# Shaping a nanobody against an archaeal archease

Here is our target, an archease domain-containing protein from Archaea: MSYEILEHPADEKFRTEGETIEKAFSDAVEAFSEIVGGEGGMYHHDIEVESEGYEPLLFDFLDELIFLQDTEGVVVSSAEELEIEDTDEGHRLTAKIVVDNISDEMALLDIKAPTYSEMKVDHEDGKWVLQAVLDI

And here is our starting nanobody: DVQLVESGGGLVQAGGSLRLSCAASGFTISDYNTYWGRQAPGKGREWVSGIAAYDGSTAYASSVKGRFTISRDNAKNTLYLQMNNLKPEDTALYYCAKRDGRGDAKYYWGQGTQVTVSS

Structure prediction before any mutation:
Amino acid sequence: MSYEILEHPADEKFRTEGETIEKAFSDAVEAFSEIVGGEGGMYHHDIEVESEGYEPLLFDFLDELIFLQDTEGVVVSSAEELEIEDTDEGHRLTAKIVVDNISDEMALLDIKAPTYSEMKVDHEDGKWVLQAVLDI
Amino acid sequence: DVQLVESGGGLVQAGGSLRLSCAASGFTISDYNTYWGRQAPGKGREWVSGIAAYDGSTAYASSVKGRFTISRDNAKNTLYLQMNNLKPEDTALYYCAKRDGRGDAKYYWGQGTQVTVSS
Repeated sequence: MSYEILEHPADEKFRTEGETIEKAFSDAVEAFSEIVGGEGGMYHHDIEVESEGYEPLLFDFLDELIFLQDTEGVVVSSAEELEIEDTDEGHRLTAKIVVDNISDEMALLDIKAPTYSEMKVDHEDGKWVLQAVLDI
Repeated sequence: DVQLVESGGGLVQAGGSLRLSCAASGFTISDYNTYWGRQAPGKGREWVSGIAAYDGSTAYASSVKGRFTISRDNAKNTLYLQMNNLKPEDTALYYCAKRDGRGDAKYYWGQGTQVTVSS
């Protein structure tokens, strides 16, 4: 597991590293969950996101996690079977997002939106590095 | 009806500049995540630059960073792409797009405007 929650003045920021882009994206879900306060899960939702570049893919993927929590009344904990396929039109991400139903005993942080601020998706020294800022 | 109409393309010499416009109708441009993409002959689609609805933050593909600037004018409901120091490899059909971003992730895009950069 390769992620780090970074300090940011008014929002939450994370960075992940992985030997594959899929590992880095999968760890971003765990970083998202730690920021929100998620703690394990009982079932999953399948999601699919397509974007024409890795930066919008990360942006759109984080936005789908927020949307899932808001519409289904769940909290995200992790991703399973996360795969990213290169296509003629960009990249297609599929994953099983492990969730649990929100309960009154949970102390959760509301994430409003992802941002492009300080966003990074780079391949450096044989590792993928992802970084994003979430607006709270 | 949602429409995105691009304009401002044309033929330009390397090192030159162009400003593309994307007039939006049927939705308020500042309420949605929007972006510019391009497709060069014989290549797949390439994301160029995006602007976030919530905070107006922007990001750029590495191939255009420092040369292109995305912006929007909410009063005119229009997205812009200022392209400076153009290179022959920037030759492509440029289109603007929006993503619905609400579980039914639908992309709406215009027909595009051709940019051709001669050496």

Let's look at the site, numbering each chain sequentially rather than by an antibody scheme. The target offers an acidic stretch, with E52, D60, D63 and E64 around the aromatic rings of F59 and F67. The binder's CDR3 loop meets it with R99, R102 and Y107, while framework residues R45 and W47 lie against target E52. Next door, the binder's CDR2 loop covers target K112, A113, T115, Y116 and D135.

Every structure and binding outcome here comes from computation, and none from measurement. Each mutant is built on the best design so far, which I'll call the template.

## 1. D55H and T58F

If we apply D55H and T58F, binding is predicted to go down. In CDR2, D55 rests on target T115, whereas histidine hydrogen-bonds to target D135. Its neighbour Y54 loses its packing on target K112, A113 and D135, and binder position 58 only grazes target Y116 either way. The new bond may not repay the disturbance to Y54. We keep the template.

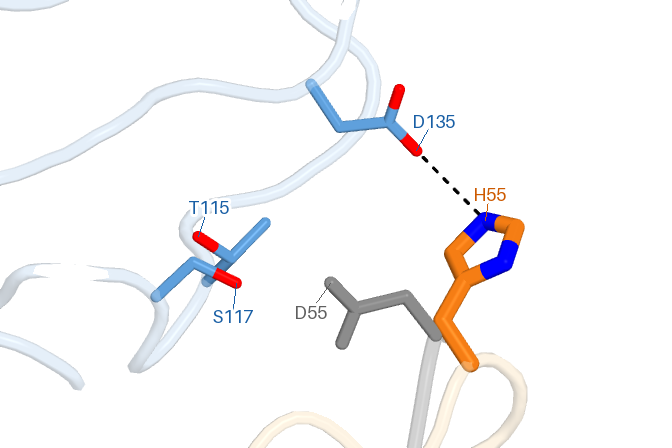
D55H near target T115, S117 and D135, with the old side chain gray, the new one orange and target residues blue. These views use one predicted model apiece and draw its polar contacts as dashes; the description keeps to bonds found in a majority of the models.

## 2. Y54D and D55G

Versus the template, Y54D with D55G is expected to bind far worse. We remove the ring lying on target K112, A113 and D135, along with the side chain touching target T115, and no reliable binding arrangement emerges. Lost packing, a floppier CDR2 and repulsion from target D135 could all contribute.

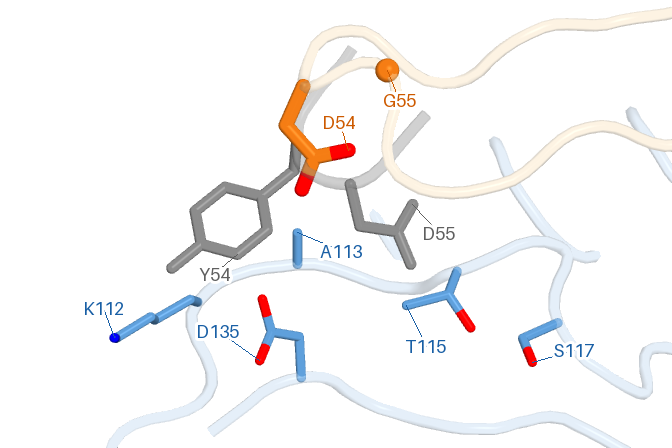
Y54D and D55G beside target K112, A113, T115 and D135.

## 3. R99I

I'd call R99I a predicted loser for binding. This CDR3 arginine forms salt bridges with target D60, D63 and E64, while isoleucine hardly reaches D60. Binder R45 and S57 pick up contacts with target E89 and S117 respectively, but these apparently cannot replace a positive charge among acids.

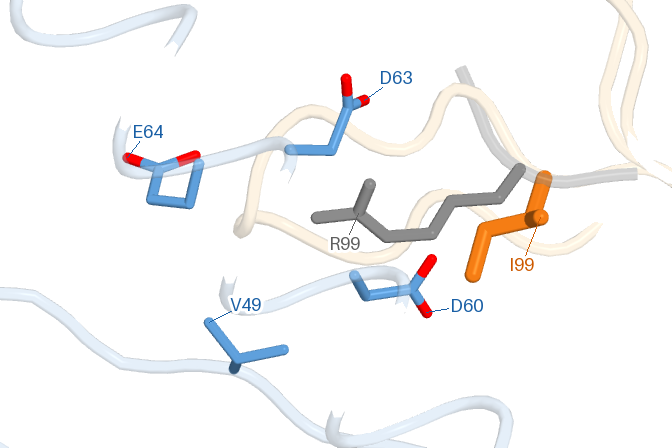
R99I facing target D60, D63 and E64.

## 4. A52V and R102Y

Swap in A52V and R102Y, and the modelled binder ends up much weaker. In the template, CDR2's A52 nestles against target F59 and Y116, and CDR3's R102 lies on target F67. The mutant cannot be placed with confidence, so we can't tell which substitution does the damage.

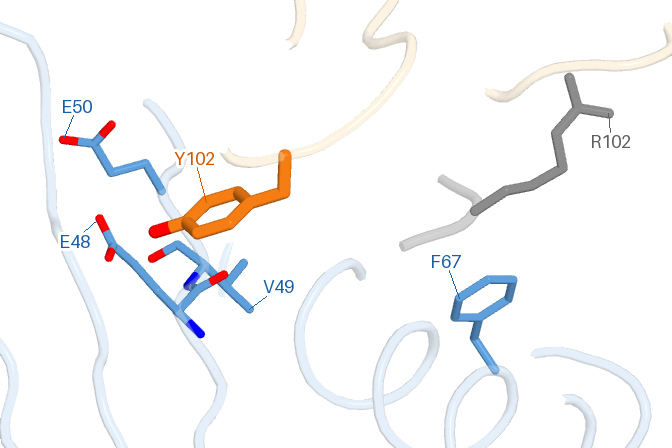
R102Y, laid onto the template's pose, near target E48, V49, E50 and F67.

## 5. N33D

N33D is a predicted gain for binding. This CDR1 residue touches target F59 both before and after. The differences lie in CDR3, where R102 gains a hydrogen bond to the backbone of target K112 and R99 loses its salt bridge to target E64. The contacts don't really explain why an added acid helps beside an acidic surface. We carry N33D forward.

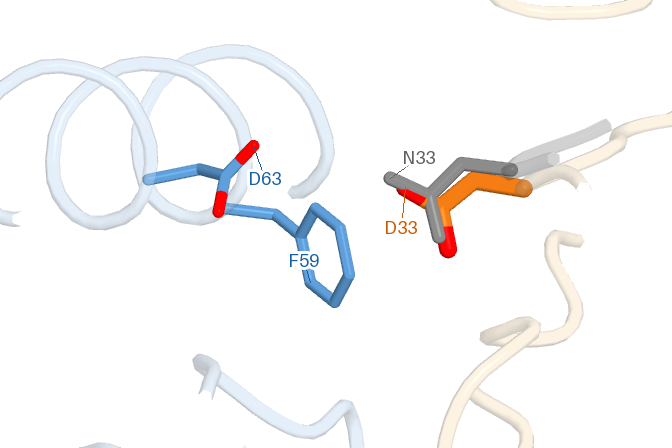
N33D beside target F59 and D63.

## 6. Y54G and D55G

Modify the binder with Y54G and D55G, and its computed affinity falls steeply. The side chains that covered the target around A113, T115 and D135 are gone, and no convincing complex forms. Adjacent glycines offer little packing surface and probably loosen CDR2 as well.

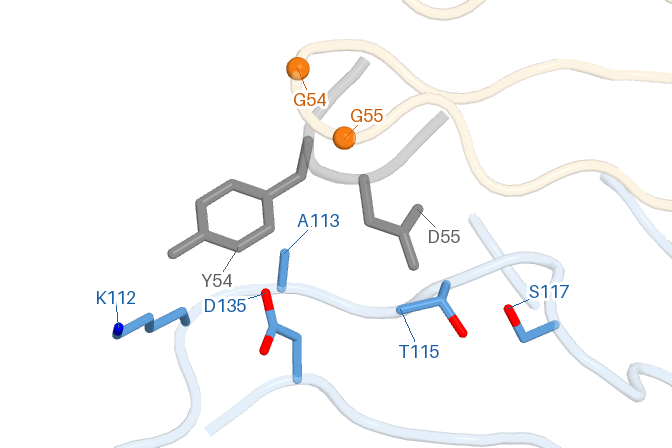
Y54G and D55G near target K112, A113, T115 and D135.

## 7. G101P and Y107G

If G101P and Y107G go into CDR3, binding is predicted to go up. Binder Y107 gives up its hydrogen bond to target D60, and the new proline just brushes that residue, where glycine had no steady contact.

The binder also shifts on the target. Its R99 takes over from R45 in pairing with target E52, its W47 gains packing on target G53, and its D33 eases off target F59. Proline may stiffen the loop while the missing ring permits the move, but we can't separate their effects. Both join the template.

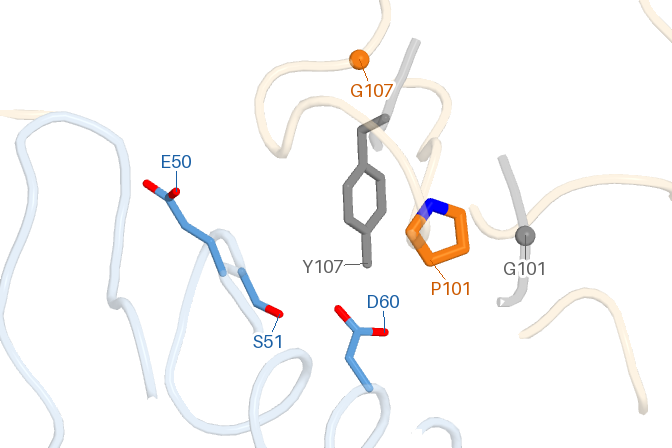
Y107G and G101P with target E50, S51 and D60.

## 8. S57L and R99V

Against this new template, S57L with R99V is expected to bind far worse. Binder S57 hydrogen-bonds to the backbone of target Y116, and binder R99 pairs with target E52 and D60. Hydrocarbon side chains can do neither job, which may be why the mutant finds no dependable pose.

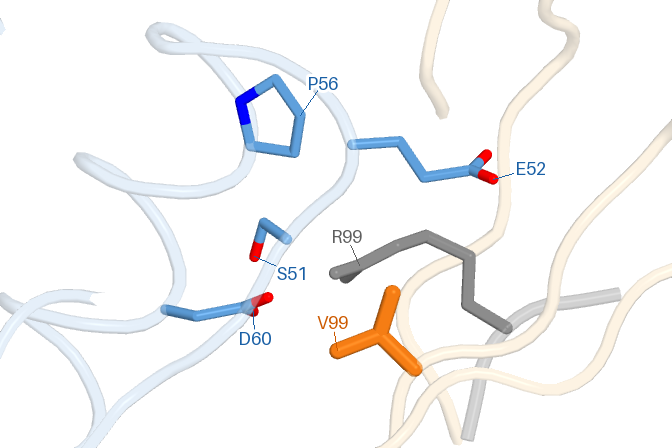
R99V near target S51, E52, P56 and D60.

## 9. D33N and D55R

I'd call D33N with D55R a heavy loser in predicted binding. The first restores asparagine at a position that now only skims target F59. The second replaces a short acid on target T115 with a long, positive side chain. I suspect the arginine fits poorly, but without a trustworthy pose that remains a guess.

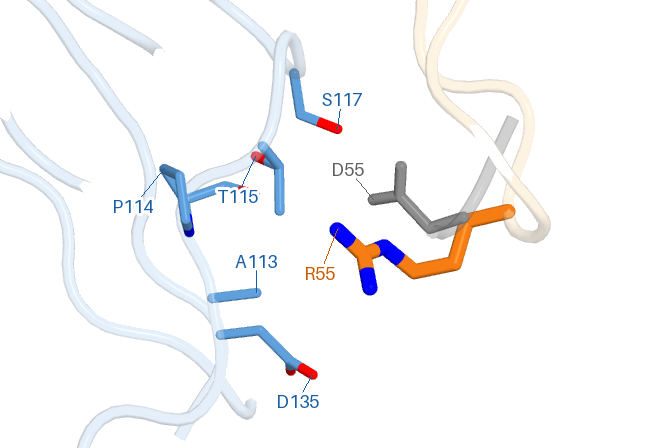
D55R, laid onto the template's pose, near target A113, T115, S117 and D135.

## 10. Y54G

Swap in Y54G alone, and we get a weaker predicted binder. The tyrosine packs against target A113 and D135 and hydrogen-bonds to the latter, while glycine makes no lasting contact. Binder A52 also slips off target F59, suggesting that the ring both grips the target and helps seat the rest of CDR2.

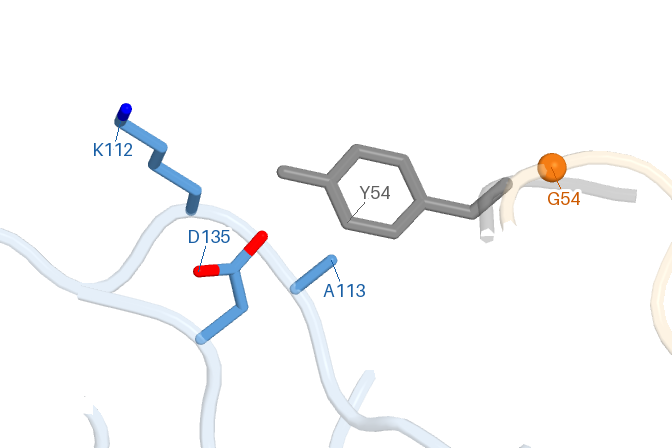
Y54G beside target K112, A113 and D135.

## 11. S57I and K106N

S57I with K106N is a large loss for computed binding. Isoleucine still touches target Y116 and S117 but lacks serine's hydrogen bond to the backbone. In CDR3, asparagine gives up lysine's contact with target E89. Binder A52 and Y54 lose packing too, so the branched isoleucine may be prying CDR2 away.

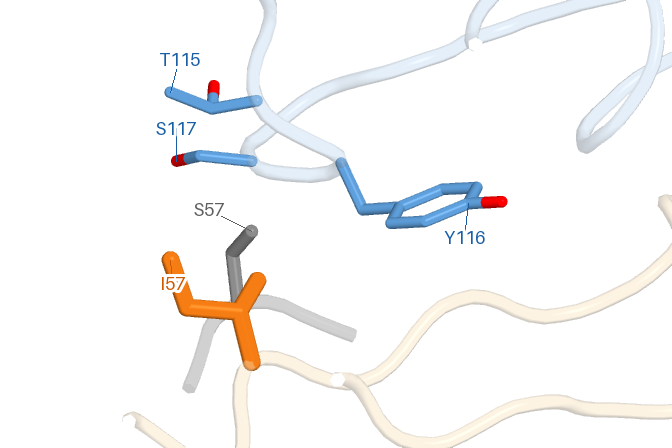
S57I against target T115, Y116 and S117.

## 12. D33F and K106R

With D33F and K106R, the binder's modelled affinity falls sharply. A bulky ring arrives where aspartate was just within reach of target F59, and arginine replaces the lysine on target E89, keeping its charge. No credible complex results, so the contacts leave the cause open.

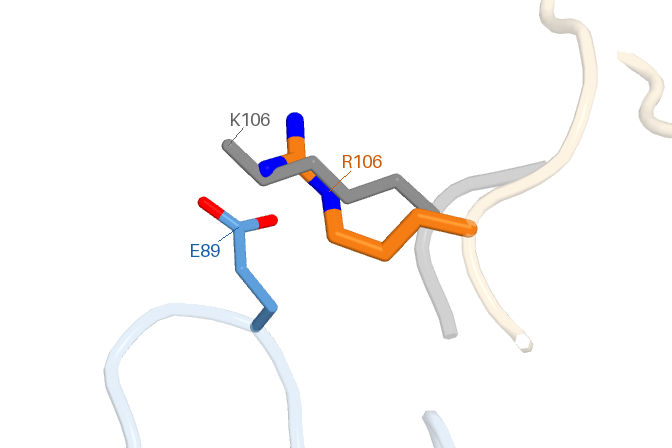
K106R beside target E89.

## 13. Y54D and A105R

If we apply Y54D and A105R, binding is predicted to go a long way down. In CDR3, A105 scarcely meets target E52, whereas arginine makes salt bridges to target D60 and E64. But binder D54 loses the tyrosine's hold on target D135 and only grazes target A113. That loss, perhaps with repulsion between the aspartates, seems to outweigh the new bridges.

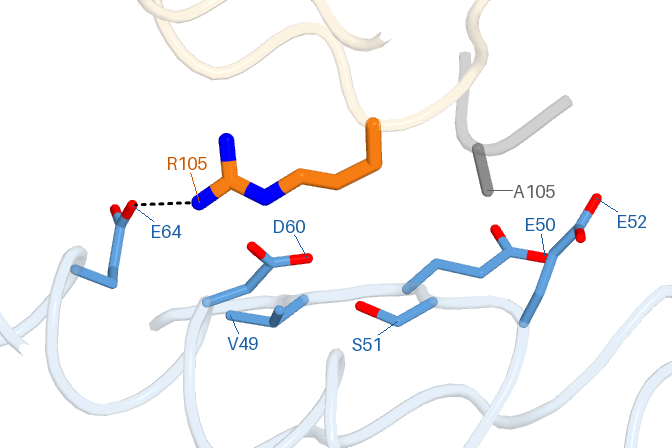
A105R near target E52, D60 and E64.

## 14. A59L

Versus the template, A59L is expected to bind far worse. This CDR2 alanine touches target Y116, and leucine reaches target E55 and M119 as well. Yet binder A52 comes off target F59, and binder Y54 loses its packing on target A113 and D135. The extra bulk appears to buy local contacts by unseating the rest of the loop.

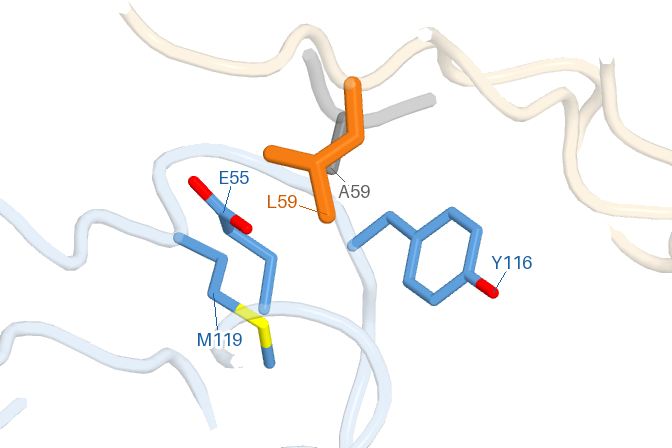
A59L among target E55, Y116 and M119.

## 15. A52I and S57L

I'd call A52I with S57L a big predicted loser. Isoleucine keeps alanine's contacts with target F59 and Y116. Leucine keeps target S117 but loses serine's packing and hydrogen bond with target Y116, and binder Y54 and D55 lose packing too. Every mutant replacing S57 has fared badly, though always with a second substitution present.

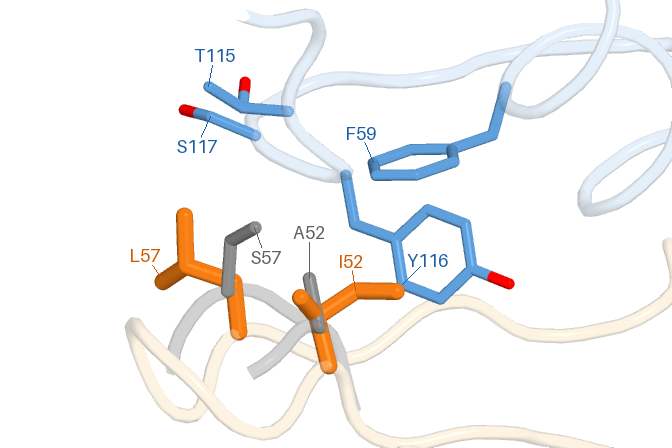
S57L and A52I near target F59, T115, Y116 and S117.

## 16. A52L and D100S

Swap in A52L and D100S, and the modelled binder ends up stronger. Leucine keeps alanine's contacts with target F59 and Y116 and adds T115, while binder W47 now reaches target Y116 too. CDR3 position 100 has no steady contact before or after. Leucine may fill spare room, and dropping an acid may ease repulsion from the target, so either could be responsible. We keep both.

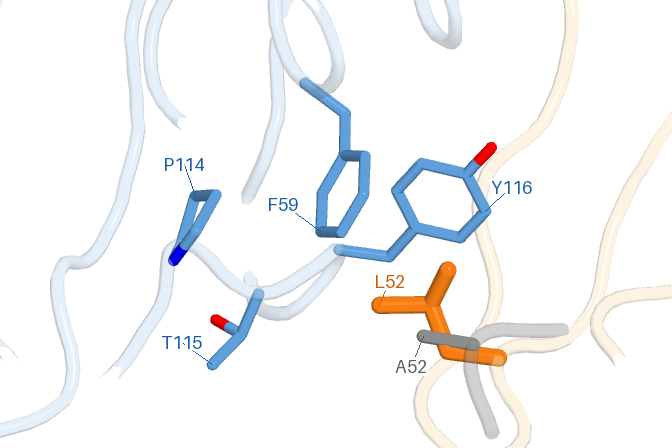
A52L against target F59, P114, T115 and Y116.

## What this target wants

Our best design carries N33D, A52L, D100S, G101P and Y107G. Its interface is confidently modelled, and it is predicted to bind far better than the start.

Here is its sequence: DVQLVESGGGLVQAGGSLRLSCAASGFTISDYDTYWGRQAPGKGREWVSGILAYDGSTAYASSVKGRFTISRDNAKNTLYLQMNNLKPEDTALYYCAKRSPRGDAKGYWGQGTQVTVSS

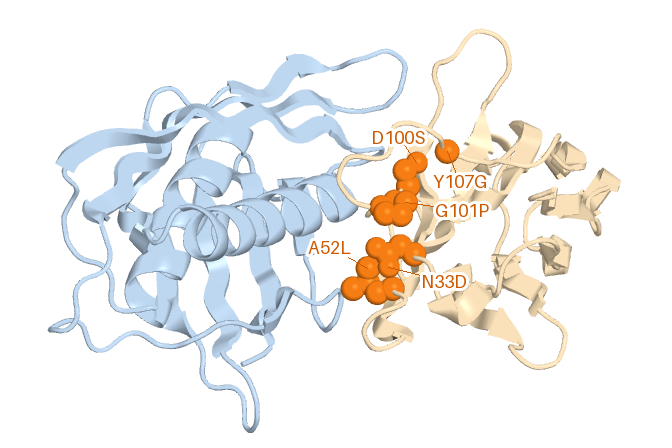
The final complex, with the target pale blue, the binder pale orange and side chains that differ from the start as orange spheres.

The predictions favor a closely seated CDR2. That means tyrosine at binder position 54, for packing and a hydrogen bond to target D135, and a small residue at 59. They also lean toward serine at 57 for the backbone of target Y116, aspartate at 55, and leucine at 52 against target F59 and Y116, although those lessons come from paired substitutions.

Across the acidic stretch, they favor arginines. Binder R99 pairs with target E52 and D60, and binder R102 pairs with target D63 and E64 while lying on F67. The framework contributes through residues never varied here: W47 supplies a broad aromatic surface, while R45 and K65 form salt bridges with target E89 and D122 respectively.

The predictions disfavor stripping the ring from binder position 54, removing the charge at 99, and adding bulk at 59 or, probably, 57. So when a substitution makes an attractive new contact, check whether CDR2 still holds its old ones.